# Shaping a nanobody against an EthD family reductase

Target, an EthD family reductase from Nitriliruptoria: MKGRAEPPKNGASVAKLVVLYTKPEDIEGFDEYYRQTHMPLARRIAGARWSLTRITGTPRGGEAPYFLMAQASFDSDEVMQSALMSPEMRETGKDAAQMVQRFGNQATMLLGSDLQ

Starting nanobody: QVQLVESGGGLVQPGGSLRLSCAASGFTVSSNIMGWFRQDPGKEREFVAALFPGSSSGAYADSVKGRFTISRDNAKNTLYLQMNNPKPEDTAVYYCARIRLKFGFDPDGPGTYWGQGTQVTVSS

Predicted starting complex, target first:
């Protein structure tokens, strides 16, 4: 029954970088830029496993405070810390700053780890 | 009132060792992202190593991994860089920094505080 590998297999918690974007003024332009320009840069970041979620609303109704959640998972805090100091992360972050300035929205970056 | 004072630079032979120190005042080293960078004349400052709050393991540039070790002494409020097996390409001015990773994760951005630097020369 055993034999299926599970990442990560050690006792370390998966580390997370979470980026929350507010709604841009030009949704179609932002989505095209994000897909065509921004994410290719982000995918070069060593150790990052990306998940992208469009925020579609709240259970209570009304406008959600966010539009897009981008989440990078890393096998450990140490892997994430190395990635945060990498040239690839710096390039991706500079592009994110230029992107939100261009499209009139904001990004909030959060660090965390999975609870066990 | 924030100060970072580097010391321990000098001439070292390839394969030897050297320890750089960075005495901090005006803030607590253990509560901040601390790092070492280096720079050759006419080039951009290059990342060497960083140590995050709550971590005893450093993050390292590939060029120094396995040879250099970053550490801190909380009682002395001091950051260290142990340089083992230095090579001629490690010759540079080394800077201690209190790093502020802002939007864009640029250690050269506003809020990062730099020391004056200390010269390390690895003889060829």
């Amino acid at each position: 029954m055993k034999g299926r590998a599970e990442p990560p297999k050690n006792g370390a918690s998966v580390a997370k970088l979470v980026v929350l974007y507010t709604k841009p003024e030009d949704i179609e332009g932002f989505d095209e830029y994000y897909r065509q320009t921004h994410m290719p840069l982000a995918r070069r970041i060593a150790g990052a496993r990306w998940s992208l979620t469009r925020i579609t609303g709240t259970p209570r109704g009304g406008e959600a405070p966010y539009f897009l959640m981008a989440q990078a998972s890393f096998d450990s805090d140490e892997v994430m810390q190395s990635a945060l100091m990498s040239p690839e992360m710096r390039e991706t972050g500079k592009d994110a700053a230029q992107m939100v300035q261009r499209f009139g929205n904001q990004a909030t970056m959060l660090l965390g780890s999975d609870l066990q | 009132q924030v100060q970072l004072v580097e010391s321990g630079g000098g001439l070292v032979q390839p394969g030897g060792s050297l320890r750089l120190s960075c005495a901090a005042s005006g803030f607590t080293v253990s509560s901040n992202i601390m790092g070492w960078f280096r720079q050759d004349p006419g080039k951009e400052r290059e990342f060497v190593a960083a140590l995050f709050p709550g971590s005893s393991s450093g993050a390292y540039a590939d060029s120094v991994k396995g040879r250099f070790t970053i550490s801190r002494d909380n009682a002395k409020n001091t950051l260290y860089l142990q340089m083992n097996n230095p090579k001629p390409e490690d010759t540079a001015v080394y800077y201690c920094a209190r790093i502020r990773l802002k939007f864009g994760f640029d250690p050269d951005g506003p809020g990062t505080y730099w020391g004056q630097g200390t010269q390390v020369t690895v003889s060829s």

The site is a largely helical face of the target with strand residues alongside. At the start, the binder's CDR2 loop meets target Gln81, Ser82, Leu84 and Met85, while CDR3 reaches Met85, Met89, Lys94, Ala96, Ala97 and Met109, among others. Numbering runs sequentially along each chain, not by an antibody scheme.

Every structure and change in binding here is computed, not measured. Each round makes swaps in the binder and is compared with the working design, the best so far.

## Round 1

What does K102G do in CDR3?

Prediction: It ranks higher and enters the working design. Neither lysine nor glycine holds a steady contact, but binder Phe105 gains target Leu17, and binder Pro107 gains target Met85. Glycine's flexibility may let the loop settle better.

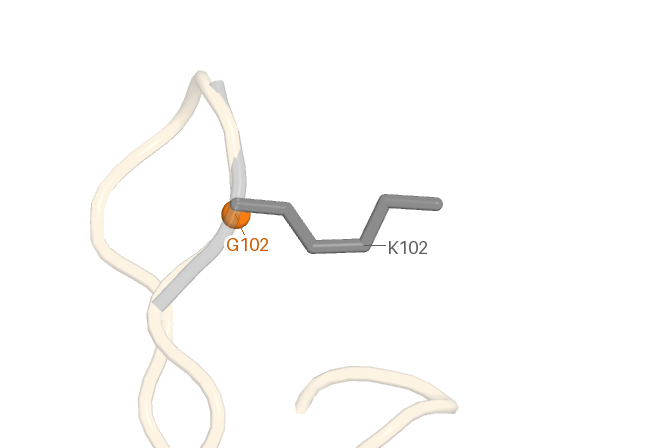
K102G, with no target residue near enough to draw; close-ups show old side chains in gray, new ones in orange and target residues in blue. These views use one predicted model apiece and draw its polar contacts as dashes; the text counts only contacts that most of the models share.

## Round 2

How do G58T in CDR2 and R100T and L101F in CDR3 fare?

Prediction: They rank far lower and are dropped. Of the original residues, only binder Leu101 rests on the target, at Met85. The variant cannot be placed reliably, so contacts offer no explanation.

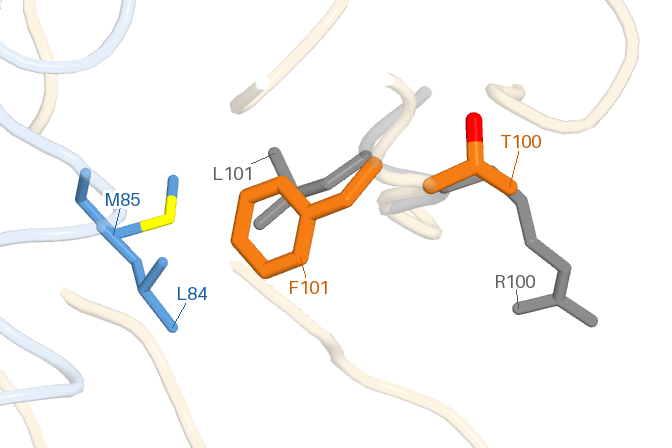
L101F and R100T with target Leu84 and Met85.

## Round 3

What follows from N32Y in CDR1 and F103L in CDR3?

Prediction: The pair is expected to help and is kept. Binder position 32 makes no lasting contact either way. Leu103 retains phenylalanine's contacts with target Ala96, Ala97, Ala107 and Met109, losing Val100. A smaller hydrophobic group seems sufficient, though neither swap can take sole credit.

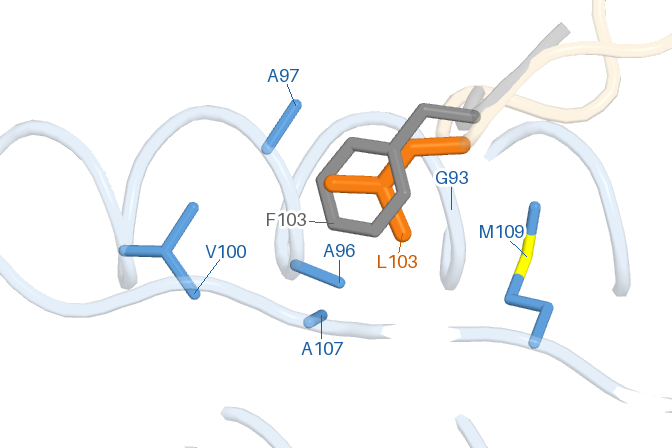
F103L with target Ala96, Ala97, Val100, Ala107 and Met109.

## Round 4

Do S55N and G58A in CDR2, with F105H, help or hurt?

Prediction: They are expected to hurt badly and are discarded. Binder position 55 loses its hydrogen bond to target Gln81, and 58 its slight touch on Glu78. Phe105 lay against target Leu17, Leu84, Met89 and Met109; the more polar histidine only grazes Leu84, Met85 and Arg90. Both polar and hydrophobic losses could contribute.

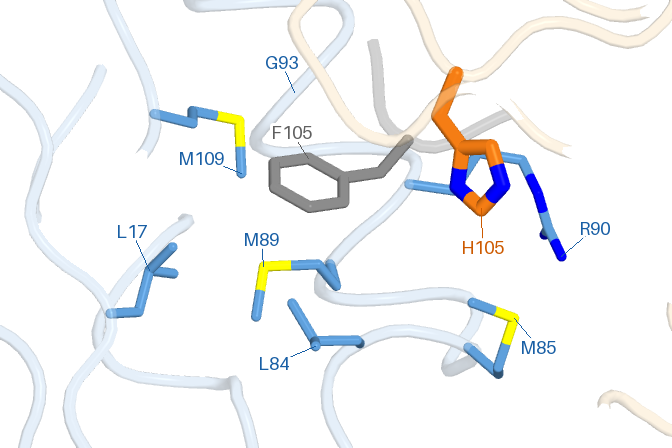
F105H with target Leu17, Leu84, Met85, Met89, Arg90 and Met109.

## Round 5

Where do G58P, L103D and F105Y place the design?

Prediction: Far lower, so none is kept. Binder Pro58 and Asp103 find no stable contact, and Tyr105 leaves phenylalanine's partners for target Met85 and Arg90. Aspartate's charge is probably a poor match for the nonpolar patch that leucine covered.

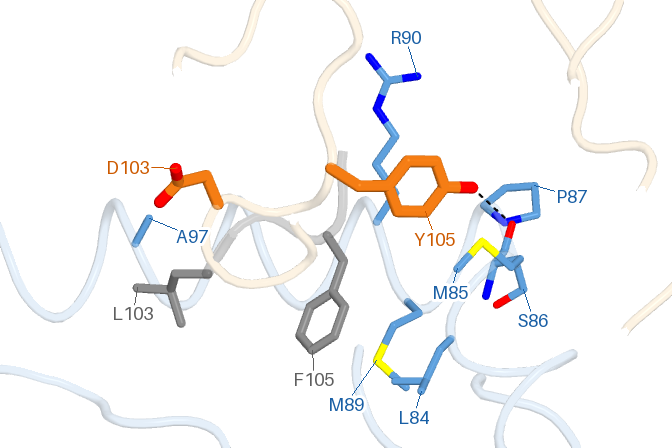
F105Y and L103D with target Leu84, Met85, Met89, Arg90 and Ala97.

## Round 6

What about L103F, F105Y and D106T, all in CDR3?

Prediction: This set ranks much lower and is set aside. Binder Phe103 keeps most of leucine's partners, and Thr106 leans on target Arg90, which aspartate only brushed. Tyr105, however, has no steady contact. Its hydroxyl may be unwelcome among phenylalanine's hydrophobic neighbours.

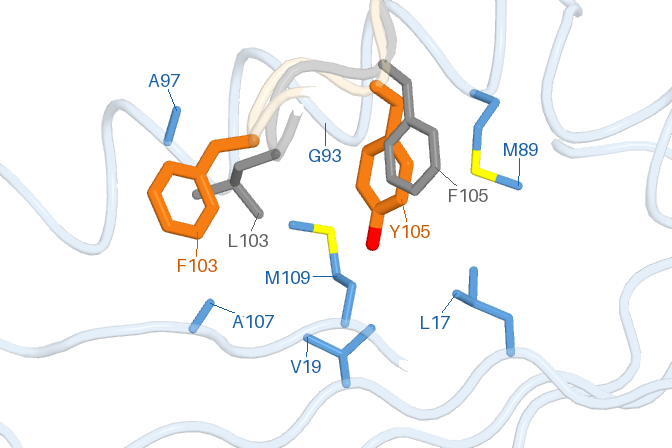
L103F and F105Y with target Leu17, Met89, Ala97, Ala107 and Met109.

## Round 7

How does the design respond to A59G in CDR2 and D108A in CDR3?

Prediction: It ranks higher, and both swaps carry forward. Binder Ala59 pressed against target Gln81 and Ser82; glycine only skims them and Glu78. Hydrogen bonds appear from binder Ser55 to target Asp77 and from the binder's Tyr60 backbone to target Ser82. Losing a methyl may let CDR2 seat better, although D108A, without steady contact before or after, could also contribute.

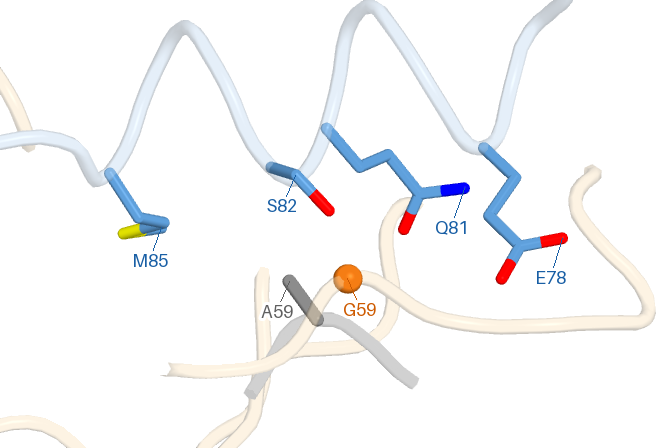
A59G with target Glu78, Gln81, Ser82 and Met85.

## Round 8

What happens with G59N and, in CDR3, G104H?

Prediction: They are expected to hurt and are not retained. Both add contacts where glycine had only faint ones: binder Asn59 meets target Gln81 and hydrogen-bonds to Ser82, and binder His104 rests on target Lys94. Yet binder Phe52 loses target Leu111 and its backbone bond to Gln81, and binder Ser55 lets go of target Asp77. The new contacts seem to displace more useful ones.

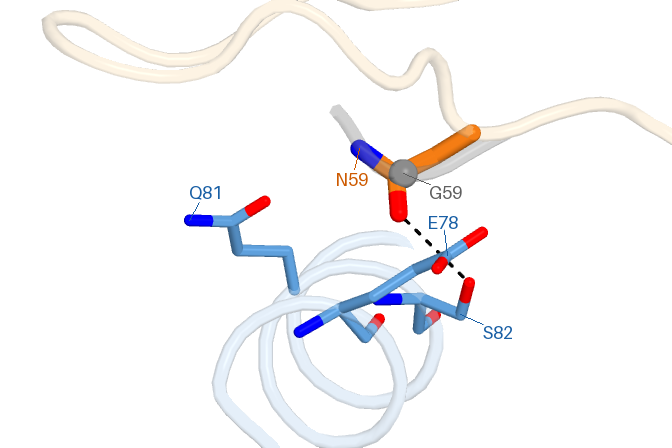
G59N with target Glu78, Gln81 and Ser82.

## Round 9

How do F52Y and G59H, both in CDR2, compare?

Prediction: They rank far lower and are abandoned. Binder Phe52 lay against target Gln81, Leu84, Met85 and Leu111. A hydroxyl there or a ring at 59 might disturb the fit, but no trustworthy pose emerges to show it.

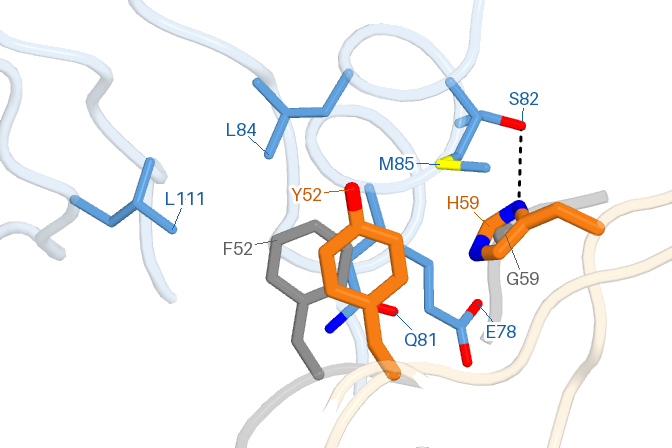
F52Y and G59H with target Gln81, Ser82, Leu84, Met85 and Leu111.

## Round 10

What is the effect of F52N with S55T?

Prediction: A much lower ranking leaves the working design unchanged. Binder Asn52 hydrogen-bonds to target Gln81 but gives up Leu84, Met85 and Leu111. Binder Thr55 touches target Asp77 without serine's bonds to Asp77 and Gln81, and the backbone bonds from binder Ser57 and Tyr60 vanish. CDR2 appears to lose both hydrophobic support and polar register.

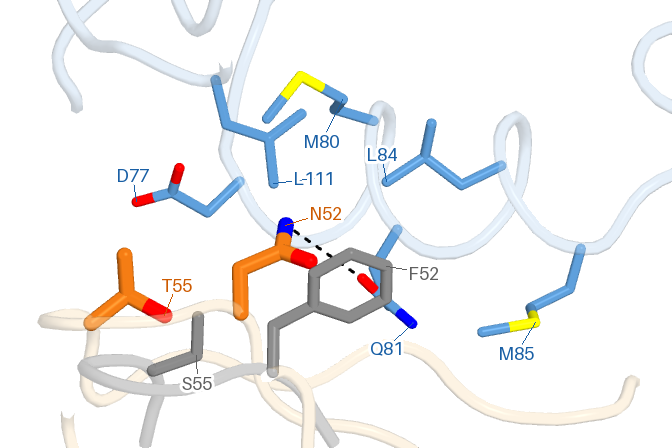
F52N and S55T with target Asp77, Gln81, Leu84, Met85 and Leu111.

## Round 11

What does L101F do alone?

Prediction: It is expected to hurt greatly and is dropped. Leucine and phenylalanine both sit against target Met85, so the contacts do not explain the fall.

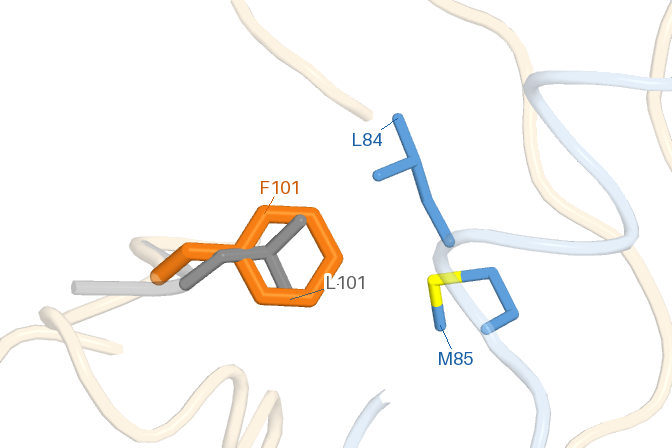
L101F with target Leu84 and Met85.

## Round 12

Where does the combination of G58Y, L103M and P107I rank?

Prediction: Far below the working design, which stays. The swaps replace a binder glycine near target Glu78 and Gln81, a leucine on the Ala97 patch and a proline on Met85. The resulting pose is too uncertain to assign a cause.

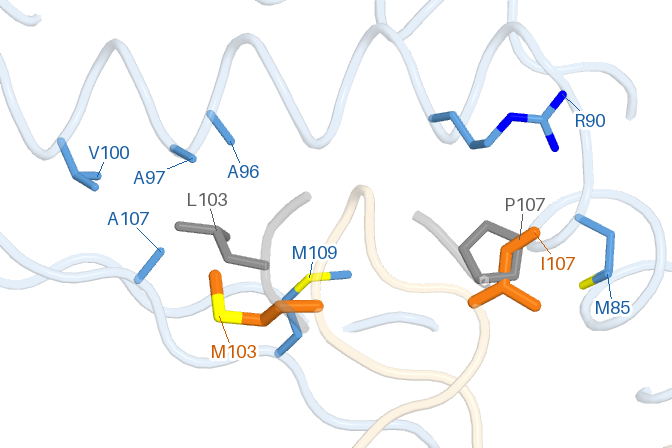
L103M and P107I with target Met85, Arg90, Ala97 and Met109.

## Round 13

What comes of G59A together with G102W?

Prediction: The pair ranks much lower and is discarded. Binder Ala59 only brushes the target helix, and Trp102 loses glycine's faint contact with target Met109. Binder Phe52 and Ser57 lose their backbone bonds to target Gln81, and Ser55 its bond to Asp77. This echoes round 8 and suggests crowding at 59, though tryptophan may share the blame.

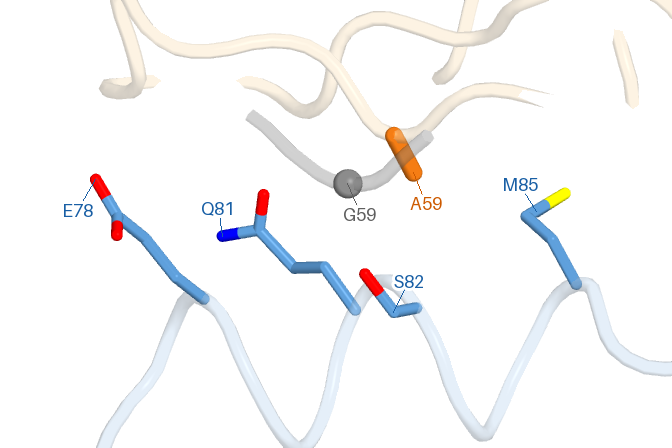
G59A with target Glu78, Gln81, Ser82 and Met85.

## Round 14

How do F52L and G102S perform?

Prediction: They rank lower and are left behind. Binder Leu52 preserves the backbone bond to target Gln81 and most of the packing, but misses Met85. Binder Ser102, like glycine, just grazes target Met109. Shorter reach at 52 or reduced flexibility at 102 could be responsible.

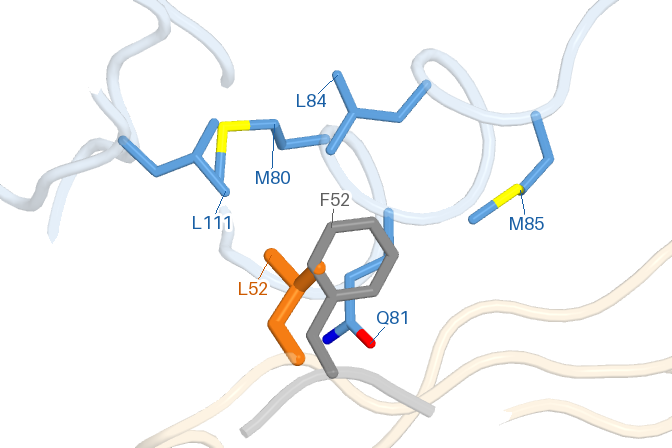
F52L with target Gln81, Leu84, Met85 and Leu111.

## Round 15

What results from L51T in CDR2 with L101W and F105M?

Prediction: The trio is expected to help and joins the working design. Binder position 51 still skims target Gln81. Binder Trp101 trades leucine's contact with target Met85 for Leu84 and Met109, and hydrogen-bonds to the Leu84 backbone. It thus takes over some of Phe105's partners, while Met105 only brushes target Arg90.

Binder Ser57 exchanges its backbone bond to target Gln81 for side-chain bonds to Asp77 and Gln81, and binder Tyr60 gains target Glu78, though Leu103 loses target Ala97 and Ala107. Tryptophan's ring NH, absent from the phenylalanine of round 11, may matter, but no swap is isolated.

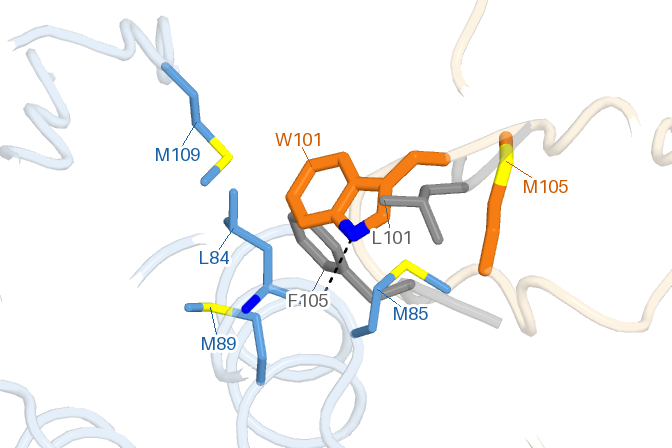
F105M and L101W with target Leu84, Met85, Met89 and Met109, the old binder laid onto the new pose.

## Round 16

What do G58A and L103I change?

Prediction: The design ranks lower, so neither stays. Binder position 58 still grazes target Glu78 and Gln81. Binder Leu103 touched target Gly93 and Met109, whereas isoleucine reaches Ala96, Ala97, Ala107 and Met109. These broader contacts do not account for the decline.

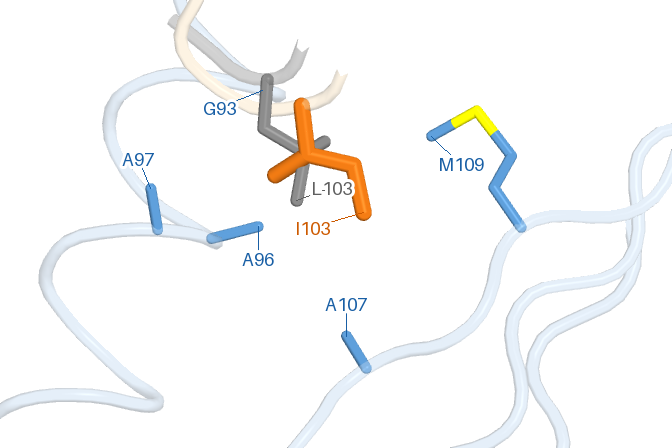
L103I with target Gly93, Ala96, Ala97, Ala107 and Met109.

## Round 17

How do T51S, L103K and G104Y fare?

Prediction: They are expected to hurt severely and are dropped. Binder Ser51 slips away from target Gln81, Lys103 loses Met109, and Tyr104 settles on Lys94 and Ala97. Binder Trp101 loses target Met109 and its bond to Leu84, and Phe52 its bond to Gln81. Charge at 103 or bulk at 104 may unseat the loop.

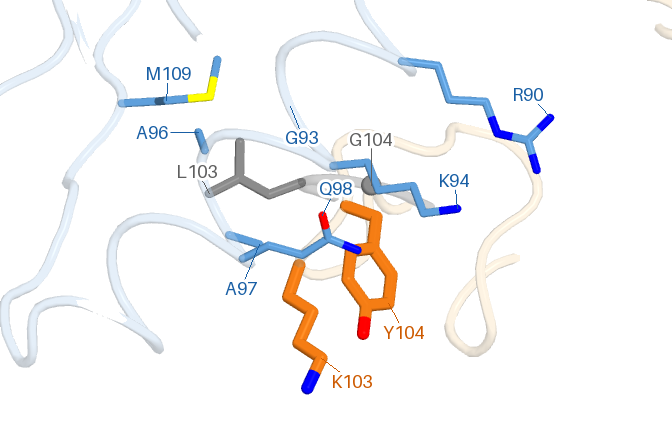
G104Y and L103K with target Gly93, Lys94, Ala97 and Met109.

## Round 18

What does G59I do by itself?

Prediction: It ranks far lower and is not kept. Binder Ile59 presses on target Gln81 and Met85, and CDR3 gains contacts. But binder Ala50 loses target Met85, and the bonds from binder Phe52 to target Gln81 and Ser55 to Asp77 break again. This lone swap supports the inference that a side chain at 59 crowds CDR2.

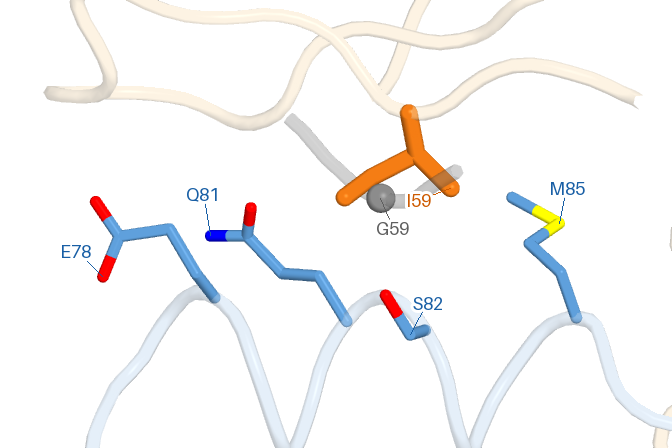
G59I with target Glu78, Gln81, Ser82 and Met85.

## Round 19

What is the outcome of T51S with G104A?

Prediction: They rank much lower, and the working design stands. Binder Ser51 and Ala104 touch the target only lightly, like their predecessors. Binder Leu103 and Met105 gain packing, but Ser57 loses its bonds to target Asp77 and Gln81, and Phe52 its bond to Gln81. Either small change might shift the polar network.

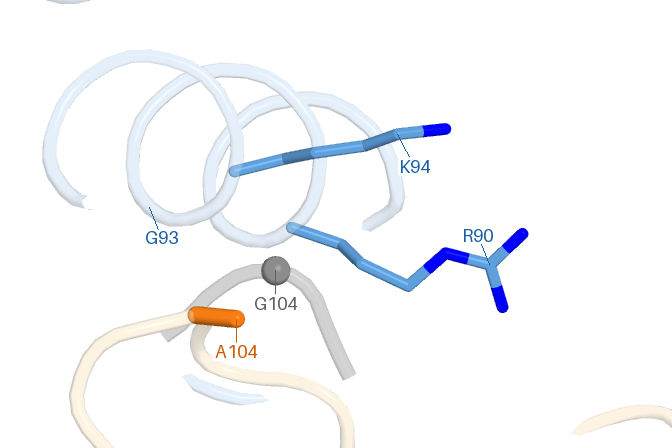
G104A with target Arg90, Gly93 and Lys94.

## What this target wants

The best design comes from round 15. It carries N32Y, L51T, A59G, L101W, K102G, F103L, F105M and D108A, and ranks far higher than the start, with a confidently predicted interface.

Final sequence: QVQLVESGGGLVQPGGSLRLSCAASGFTVSSYIMGWFRQDPGKEREFVAATFPGSSSGGYADSVKGRFTISRDNAKNTLYLQMNNPKPEDTAVYYCARIRWGLGMDPAGPGTYWGQGTQVTVSS

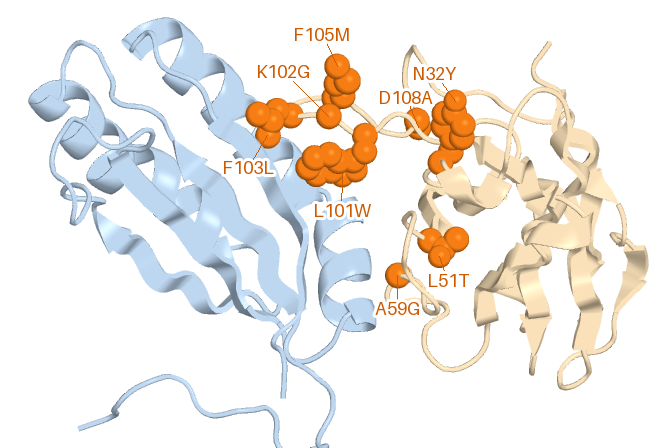
The final complex, with the target pale blue, the binder pale orange and side chains that differ from the start as orange spheres.

The predictions favor hydrophobic cover for target Met85, supplied by binder Phe47, Ala50, Phe52, Ile99 and Pro107, with Phe52 also reaching target Leu84 and Leu111. They favor small hydrogen-bonding side chains, binder Ser55 and Ser57, facing target Asp77 and Gln81. Backbone bonds from binder Phe52 to target Gln81 and binder Tyr60 to target Ser82 complete that network.

In CDR3, the favored arrangement puts Trp101, alongside Met105, against target Leu84 and Met109, with nonpolar Leu103 on target Gly93 and Met109. Acidic binder Asp106 forms a salt bridge with target Arg90.

The predictions favor glycine at binder position 59 and, less certainly because those swaps come in groups, at 58, 102 and 104. They disfavor phenylalanine in place of Leu101 and designs with polar residues at 52, charge at 103, or histidine or tyrosine at 105. Added packing is not expected to pay when it costs CDR2 its hydrogen bonds.